Interviewer: The target is the ribosomal silencing factor RsfS from Alphaproteobacteria: MALIVSTLDAEKAEDIVQIDLRGKTAVADHMVVCSGRSTRQVSALAEKLSERLKDRLGRSARAEGKGQGDWVLLDAGDVVVHIFRPEVREFYQLEKMWQDGSPAPATRPG

The starting binder is an antibody Fv: VH: QVQLVQSGAEVKKPGSSVKVSCKASGGSLYALLISWVRQAPGQGLEYLGWIILVYGIAKYNEKFKGRVTITADKSTSTAYMELSSLRSEDTAVYYCARLEPSGTSEKSKDYWGQGTMVTVSS VL: DVVMTQSPLSLPVTLGQPASISCRSSQSLLNSLGNTFLYWFQQRPGQSPRRLIYKVSNRDSGVPDRFSGSGSGTDFTLKISRVEAEDVGVYYCMQHSESPITFGQGTKLEIK

Co-folded model of the target and the binder:
């Protein structure tokens, strides 16, 4: 988690939201949602994060949607990262799907 | 190309339930999100909800919350919509679709299943 | 819920003549980021819907240029400059500027 958030922050991802999924789904322990300002930045964020996970932790991550740059899902096992263009993030409102029973606000790094 | 193929027509009695399937093929990111829309005979379109396949968690139109359950099987790329406590006014064609905001991707298109007629009669 | 009201509900048109369909929302569809998620769909007889226009005025790929969308705030219009036989069907506006997604009642376009 800490490496993911610090990498996204260092690469200027916007509006980083962390959501604890434990007790809500078996898919992952945590979800991270953030925005990139352009399709290029969205793809670059995903690419950099994959590199850092491999280099620093020896972890492989599976990315989906990288070629389009509108919405990239990066599956890092216990954490799933969603990187959106702001317009796409607003359309889907993915982080709101968990609000019905566990309203703990996501924290920003720092 | 993305294709959405739905299960066949059903005839149901009031008070029972129906489960409609929607199998996606052709694209992994598209297969991650499926929406459900219905259309009563001679009537307009009505949104039910959607699911992100990877999480298996759905977002519902509040009008149907409590009666509709949307689920998914990621291994078969299939989404399901189950409507319970059926009434005659639930008689409709039920569509699955992939809806996107467009204007953010050159390849953004909507895709619709062929529709599943559900008839509720006594 | 945002109510979408279309007019007319029935639109008989002579081939080659223009057609215009109005869609009015119960509240502004302009969101805080400056996006207006207003869409137009076509449903030909016996077929599933297909999207024609996204975000008010943008044609989808493969949609003829005789279709155009316009409007802002609460008032939106779909225009067909010259109606062709293949344009017969029902047209819906849809919004997702507010949850849940809501559709207009539909406008049935017929050839006189």
């Amino acid at each position: 988690m800490a490496l993911i958030v610090s990498t996204l922050d260092a690469e200027k991802a916007e509006d980083i939201v962390q959501i604890d999924l434990r007790g809500k789904t078996a898919v992952a322990d945590h979800m991270v949602v953030c925005s990139g300002r352009s399709t290029r930045q969205v793809s670059a964020l995903a690419e950099k994060l994959s590199e850092r996970l491999k280099d620093r932790l020896g972890r492989s991550a599976r990315a989906e949607g990288k070629g389009q740059g509108d919405w990239v899902l990066l599956d890092a096992g216990d954490v799933v990262v969603h990187i959106f263009r702001p317009e796409v993030r607003e359309f889907y409102q993915l982080e709101k799907m968990w609000q019905d029973g566990s309203p703990a606000p996501a924290t920003r790094p720092g | 190309q993305v294709q959405l193929v739905q299960s066949g027509a059903e005839v149901k009695k009031p008070g029972s339930s129906v489960k409609v399937s929607c199998k996606a093929s052709g694209g992994s990111l598209y297969a991650l999100l499926i929406s459900w829309v219905r259309q009563a005979p001679g009537q307009g379109l009505e949104y039910l909800g959607w699911i992100i396949l990877v999480y298996g968690i759905a977002k519902y139109n509040e009008k149907f919350k409590g009666r509709v359950t949307i689920t998914a099987d990621k291994s078969t790329s299939t989404a399901y919509m189950e409507l319970s406590s059926l009434r005659s006014e639930d008689t409709a064609v039920y569509y699955c679709a992939r809806l996107e905001p467009s204007g953010t991707s050159e390849k953004s298109k909507d895709y619709w299943g062929q529709g599943t007629m559900v008839t509720v009669s006594s | 819920d945002v109510v979408m009201t279309q007019s007319p509900l029935s639109l008989p048109v002579t081939l080659g003549q223009p057609a215009s369909i109005s869609c009015r929302s119960s509240q502004s569809l302009l969101n805080s980021l400056g996006n207006t998620f207003l869409y137009w769909f076509q449903q030909r007889p016996g077929q599933s819907p297909r999207r024609l226009i996204y975000k008010v005025s943008n044609r989808d790929s493969g949609v003829p240029d005789r279709f155009s969308g316009s409007g802002s705030g609460t008032d939106f219009t779909l225009k067909i400059s010259r109606v062709e036989a293949e344009d017969v069907g029902v047209y819906y506006c849809m919004q997702h500027s507010e949850s849940p997604i809501t559709f207009g009642q539909g406008t049935k376009l017929e050839i006189k």

How does it sit?

Designer: Structures and outcomes here all come from computational prediction, not measurement. H: and L: mark the binder's heavy and light chains, each numbered sequentially; target residues have no prefix.

In CDR-H2, H:Y55 hydrogen-bonds to H82, while H:I52 and H:I57 cover the hydrophobic patch of L94, M97 and W98. H:L33 in CDR-H1 meets W71 and Y92. H:P101 in CDR-H3 joins light-chain aromatics around F91, and CDR-L1 reaches E90.

Interviewer: The first step is H:Y55L/H:P101M/L:S99G. The tyrosine touches V27, M31, H82 and W98, the proline V88, F91 and Y92, and the serine nothing consistently. Harmful or helpful?

Designer: Neither; the prediction is roughly neutral, so the parent sequence, our best so far, stays. Leucine loses the H82 hydrogen bond but meets V27, L73 and V80, which may compensate. Methionine keeps V88 and F91.

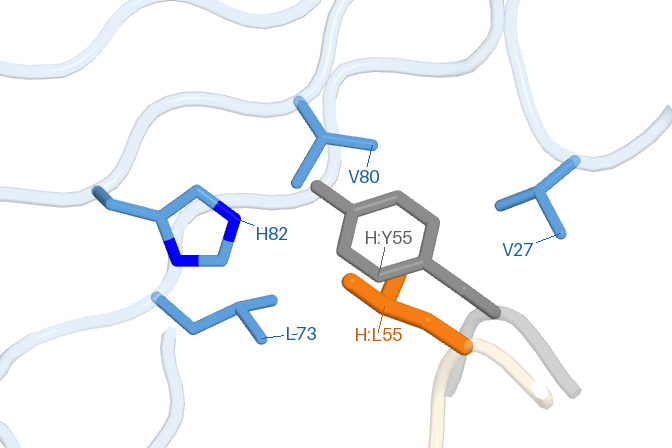
H:Y55L near V27, L73, V80 and H82, with the old side chain gray, the new one orange and target residues blue. Throughout, dashed lines are the polar contacts of just the one model drawn; the description keeps to bonds found in a majority of the models.

Interviewer: Suppose H:L33P replaces the leucine against W71 and Y92. What happens to binding?

Designer: Little change is predicted. Proline meets both rings too, so a compact nonpolar residue seems sufficient.

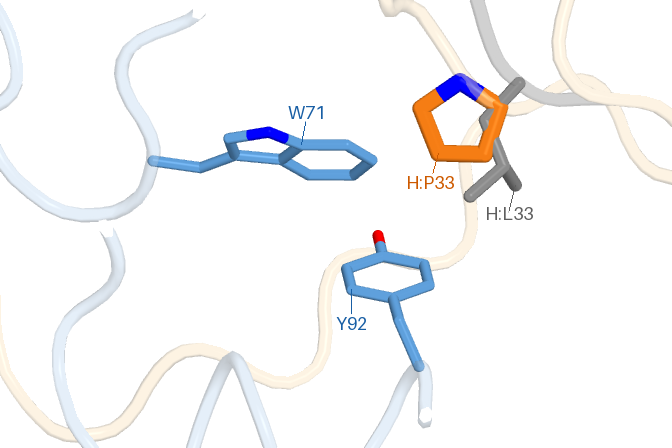
H:L33P beside W71 and Y92.

Interviewer: Evaluate H:L32H/H:L99M/L:S99Q. H:L99 grazes F91 and Y92; the others lack steady contacts.

Designer: No discernible effect on predicted affinity. Histidine brushes W71, methionine grazes the same rings as before, and glutamine finds no partner. These contacts are probably too marginal to matter.

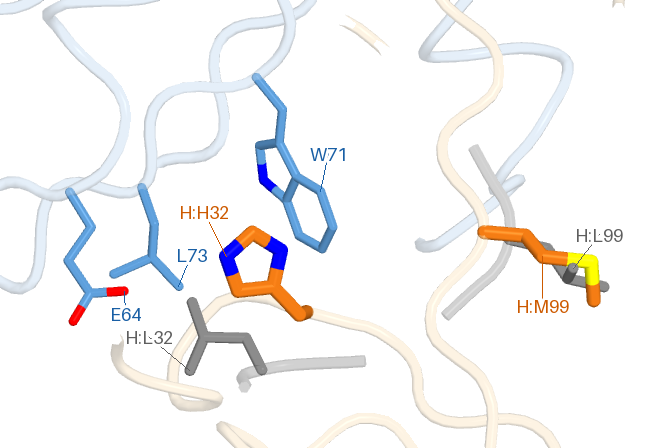
H:L32H/H:L99M with E64, W71 and L73.

Interviewer: Rank H:L29Y/H:K107Y/L:H96F against the parent sequence. H:L29 has no regular partner, H:K107 skims Q68, and L:H96 rests on F91.

Designer: They look equivalent in the model. Both tyrosines lean on Q68, and phenylalanine keeps F91. Aromatic bulk against a polar glutamine apparently adds little.

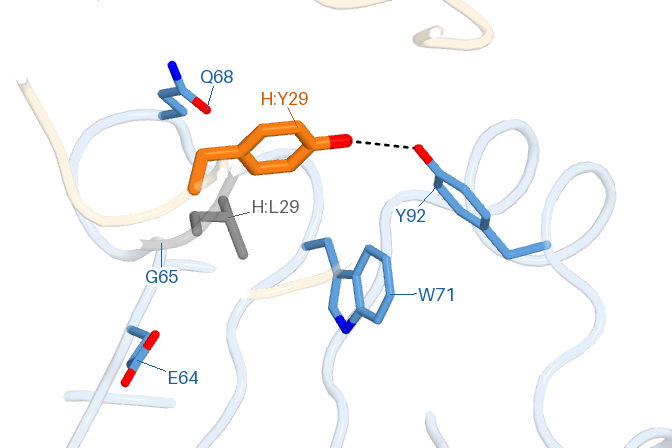
H:L29Y with E64, G65 and Q68.

Interviewer: Does H:L29K alone, replacing that unengaged leucine, help or harm?

Designer: It is predicted to do neither. Lysine lands near the similarly positive R62, but may be flexible enough to limit repulsion.

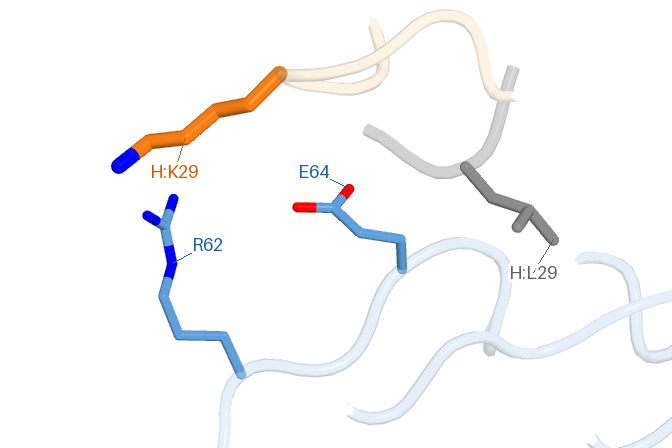
H:L29K near R62 and E64.

Interviewer: Suppose we introduce H:I57A/H:E100T. The isoleucine lies against M97 and W98; the glutamate just reaches F91 and Y92.

Designer: Predicted binding improves greatly, and this becomes the parent sequence. The binder shifts: alanine keeps W98, H:Y30 meets Q68, and H:K107 gains a backbone hydrogen bond with Q68. Threonine still only grazes the rings. Less bulk might ease the fit, or losing a charge near aromatics might help; the substitutions aren't separated.

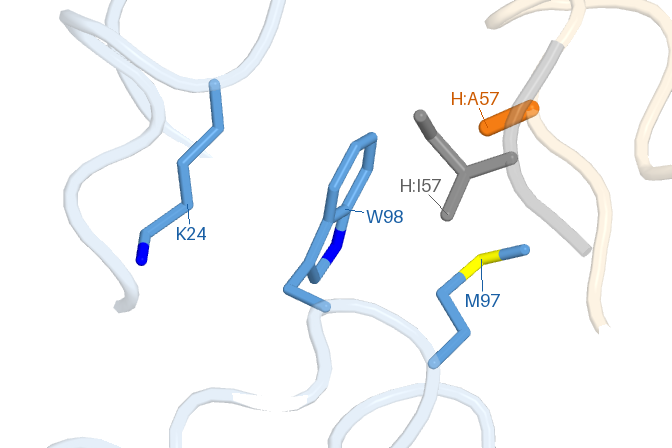
H:I57A with K24, M97 and W98.

Interviewer: What is the effect of H:L29N/H:L33T/H:Y55N? H:L29 now brushes E64, H:L33 meets W71 and Y92, and H:Y55 bonds to H82 amid V27, M31, V80 and W98.

Designer: Predicted affinity decreases. Threonine keeps both rings, but H:N29 has no steady contact and H:N55 retains only V27. Vacating that largely hydrophobic pocket is a plausible cause, though not isolated.

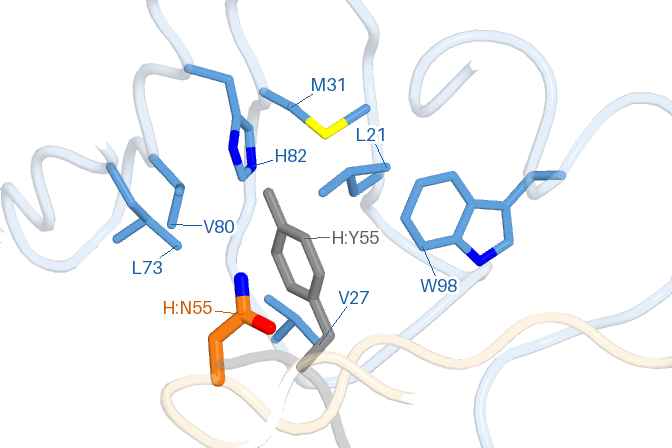
H:Y55N with V27, M31, H82 and W98.

Interviewer: H:K107D reverses a charge where lysine touches Q68 and shares a backbone hydrogen bond with it. Which is stronger, variant or parent sequence?

Designer: Neither, as modelled. Aspartate loses the bond but stays against Q68, a neutral partner that probably cares little about charge.

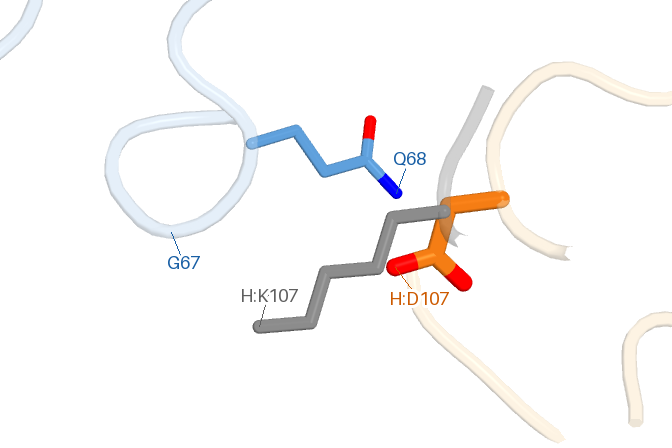
H:K107D beside G67 and Q68.

Interviewer: Is H:T100M/L:N35K helpful or harmful? The threonine skims F91 and Y92, and the asparagine hydrogen-bonds to E90.

Designer: Harmful, by prediction. The binder moves, lysine only brushes E87, and both L:35 and L:N31 lose their E90 bonds. Methionine remains peripheral. Hydrogen-bond geometry may matter more here than opposite charge, though either substitution could be responsible.

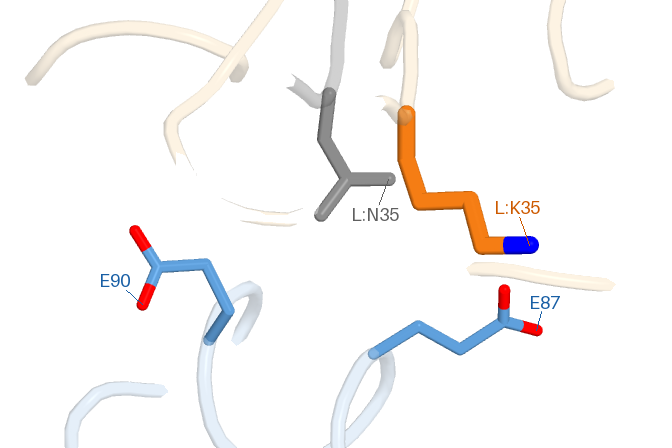
L:N35K near E87 and E90.

Interviewer: What would H:I52L do, where isoleucine contacts W71, L94 and M97?

Designer: Probably very little to computed binding. Leucine keeps those partners, suggesting the patch accepts either branching pattern.

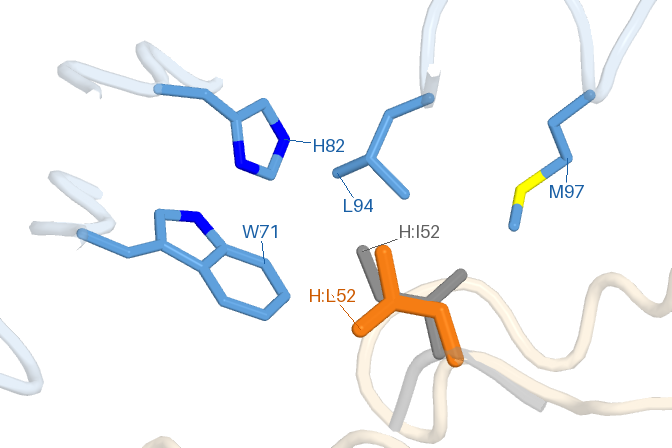
H:I52L among W71, L94 and M97.

Interviewer: Evaluate L:N31T, at another asparagine that hydrogen-bonds to E90.

Designer: Predicted affinity increases, and the substitution is carried forward. Threonine keeps the bond and also nestles against E90, while L:S32 and L:L33 add hydrogen bonds with it, the latter through backbone. The branched side chain may settle the loop around the glutamate.

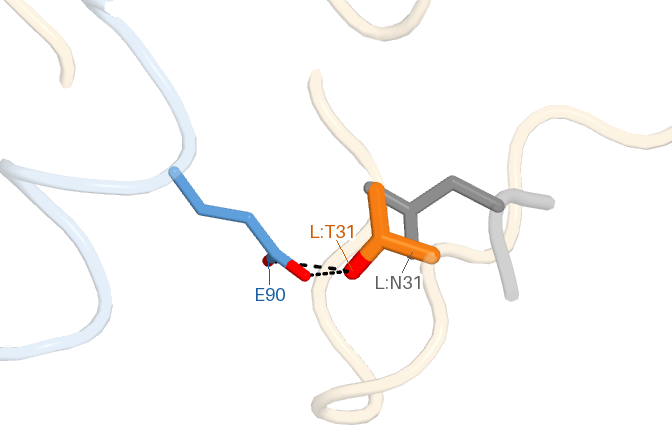
L:N31T beside E90.

Interviewer: How does H:S28D/H:T100N/L:S97Q rank? H:S28 hydrogen-bonds to E64, H:T100 grazes F91 and Y92, and L:S97 brushes Q93.

Designer: The parent sequence is predicted to bind more strongly. Aspartate loses E64, asparagine makes only glancing contacts, and glutamine has no steady ones. H:W50 also leaves L94 and M97. Putting an acid in place of a donor to E64 plausibly contributes.

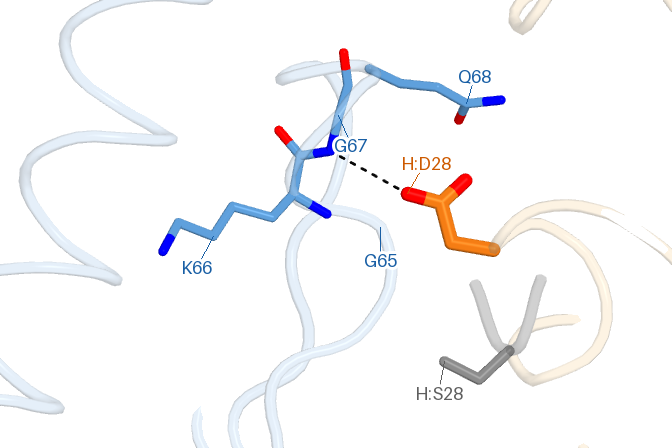
H:S28D near G67 and Q68.

Interviewer: Does H:L33P/H:V54L/H:K107E harm or help? The old residues currently touch Y92, L73 and Q68, respectively.

Designer: It helps in the prediction and becomes the parent sequence. Proline meets both W71 and Y92, leucine reaches V27, glutamate keeps Q68, and H:Y30 gains a backbone hydrogen bond with E64. The hydrophobic fit may be better, but no single substitution earns the credit; H:L33P alone is neutral in the starting design.

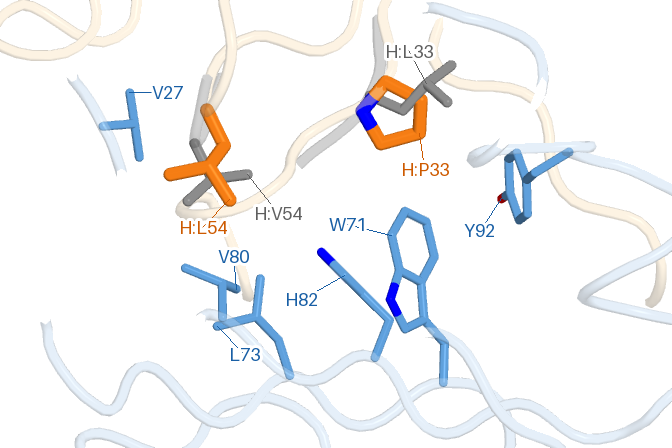
H:L33P/H:V54L with V27, W71, L73 and Y92.

Interviewer: Suppose H:A57W replaces the alanine against M97 and W98.

Designer: Binding is expected to weaken sharply. Tryptophan reaches L21, M31, L94 and A104, but the binder is displaced: H:Y55 loses W98, and H:K59 loses its bond to the K96 backbone. The ring seems too large to fit without disturbing its neighbours.

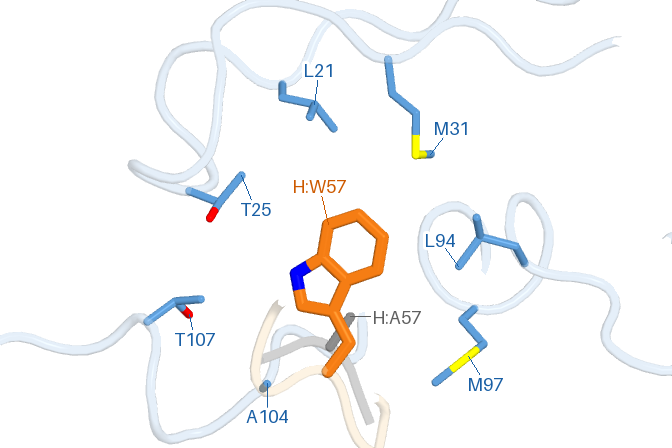
H:A57W with L21, M31, L94 and A104.

Interviewer: Assess H:Y55I. The tyrosine now lies among L21, V27, M31 and W98, still bonded to H82.

Designer: Computed affinity decreases. Isoleucine holds only V27, and the binder repositions. Hydrophobicity alone seems insufficient: isoleucine lacks tyrosine's reach and hydroxyl, and misses the L73 and V80 contacts that leucine finds in the first step.

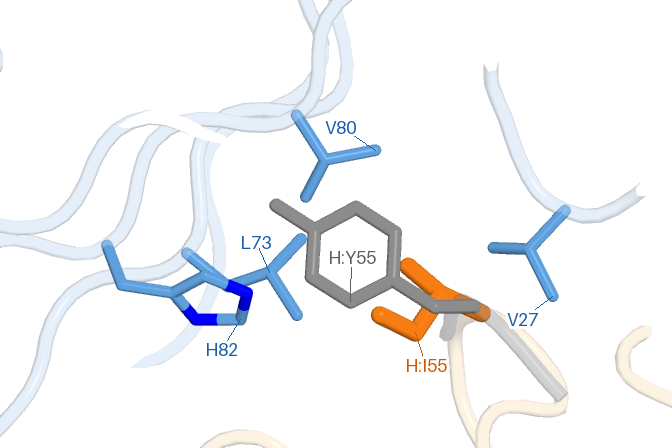
H:Y55I with V27, L73, V80 and H82.

Interviewer: Rank H:Y55N/H:E107D/L:K55L against the parent sequence. The tyrosine fills that same pocket, H:E107 touches Q68, and L:K55 forms a salt bridge with E87.

Designer: The parent sequence is predicted to be far stronger. Aspartate keeps Q68, but asparagine again retains only V27, and the salt bridge disappears. Losses on both chains probably add up.

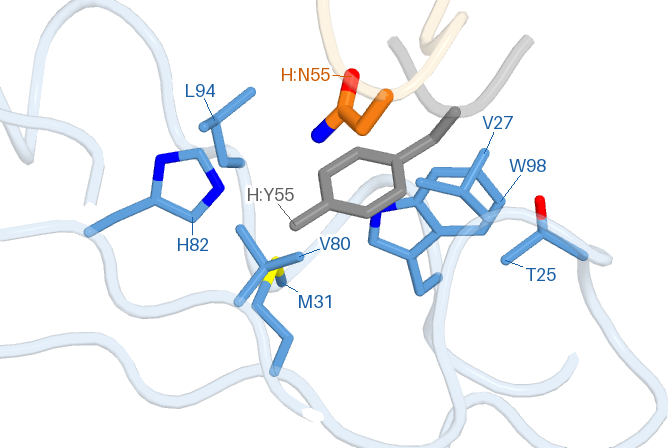
H:Y55N with V27, M31, H82 and W98.

Interviewer: Which design comes out best overall?

Designer: The one carrying H:L33P/H:V54L/H:I57A/H:E100T/H:K107E/L:N31T, predicted to be far better than the start: VH: QVQLVQSGAEVKKPGSSVKVSCKASGGSLYALPISWVRQAPGQGLEYLGWIILLYGAAKYNEKFKGRVTITADKSTSTAYMELSSLRSEDTAVYYCARLTPSGTSEESKDYWGQGTMVTVSS VL: DVVMTQSPLSLPVTLGQPASISCRSSQSLLTSLGNTFLYWFQQRPGQSPRRLIYKVSNRDSGVPDRFSGSGSGTDFTLKISRVEAEDVGVYYCMQHSESPITFGQGTKLEIK

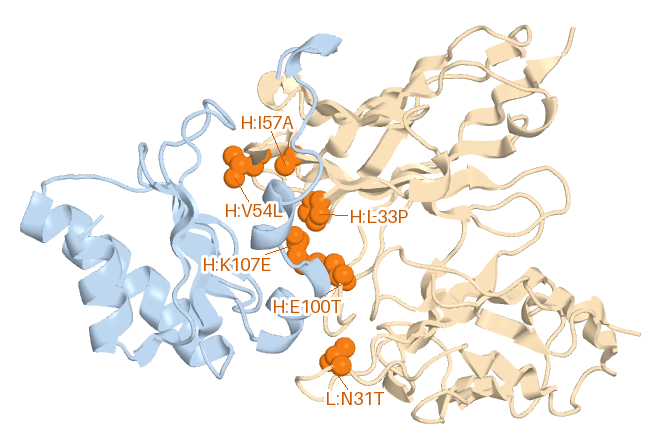
The whole final complex, with the target pale blue, the binder pale orange and side chains that differ from the start as orange spheres.

Interviewer: What does this target want from a binder?

Designer: The predictions favor tyrosine at H:55, spanning the hydrophobic pocket and bonding to H82, with a small residue at H:57 against M97 and W98. They favor nonpolar side chains at H:33 and H:52 around W71, and the best design keeps H:P101, L:F37, L:Y39 and L:H96 around F91.

At E90 they favor neutral hydrogen-bond donors, most clearly threonine at L:31. With less certainty, because those steps combine substitutions, they favor keeping L:N35 for E90, L:K55 for E87 and H:S28 for E64. H:107 tolerates either charge.

They argue against bulk at H:57, isoleucine or asparagine at H:55, and changes that cost the target's glutamates their polar partners.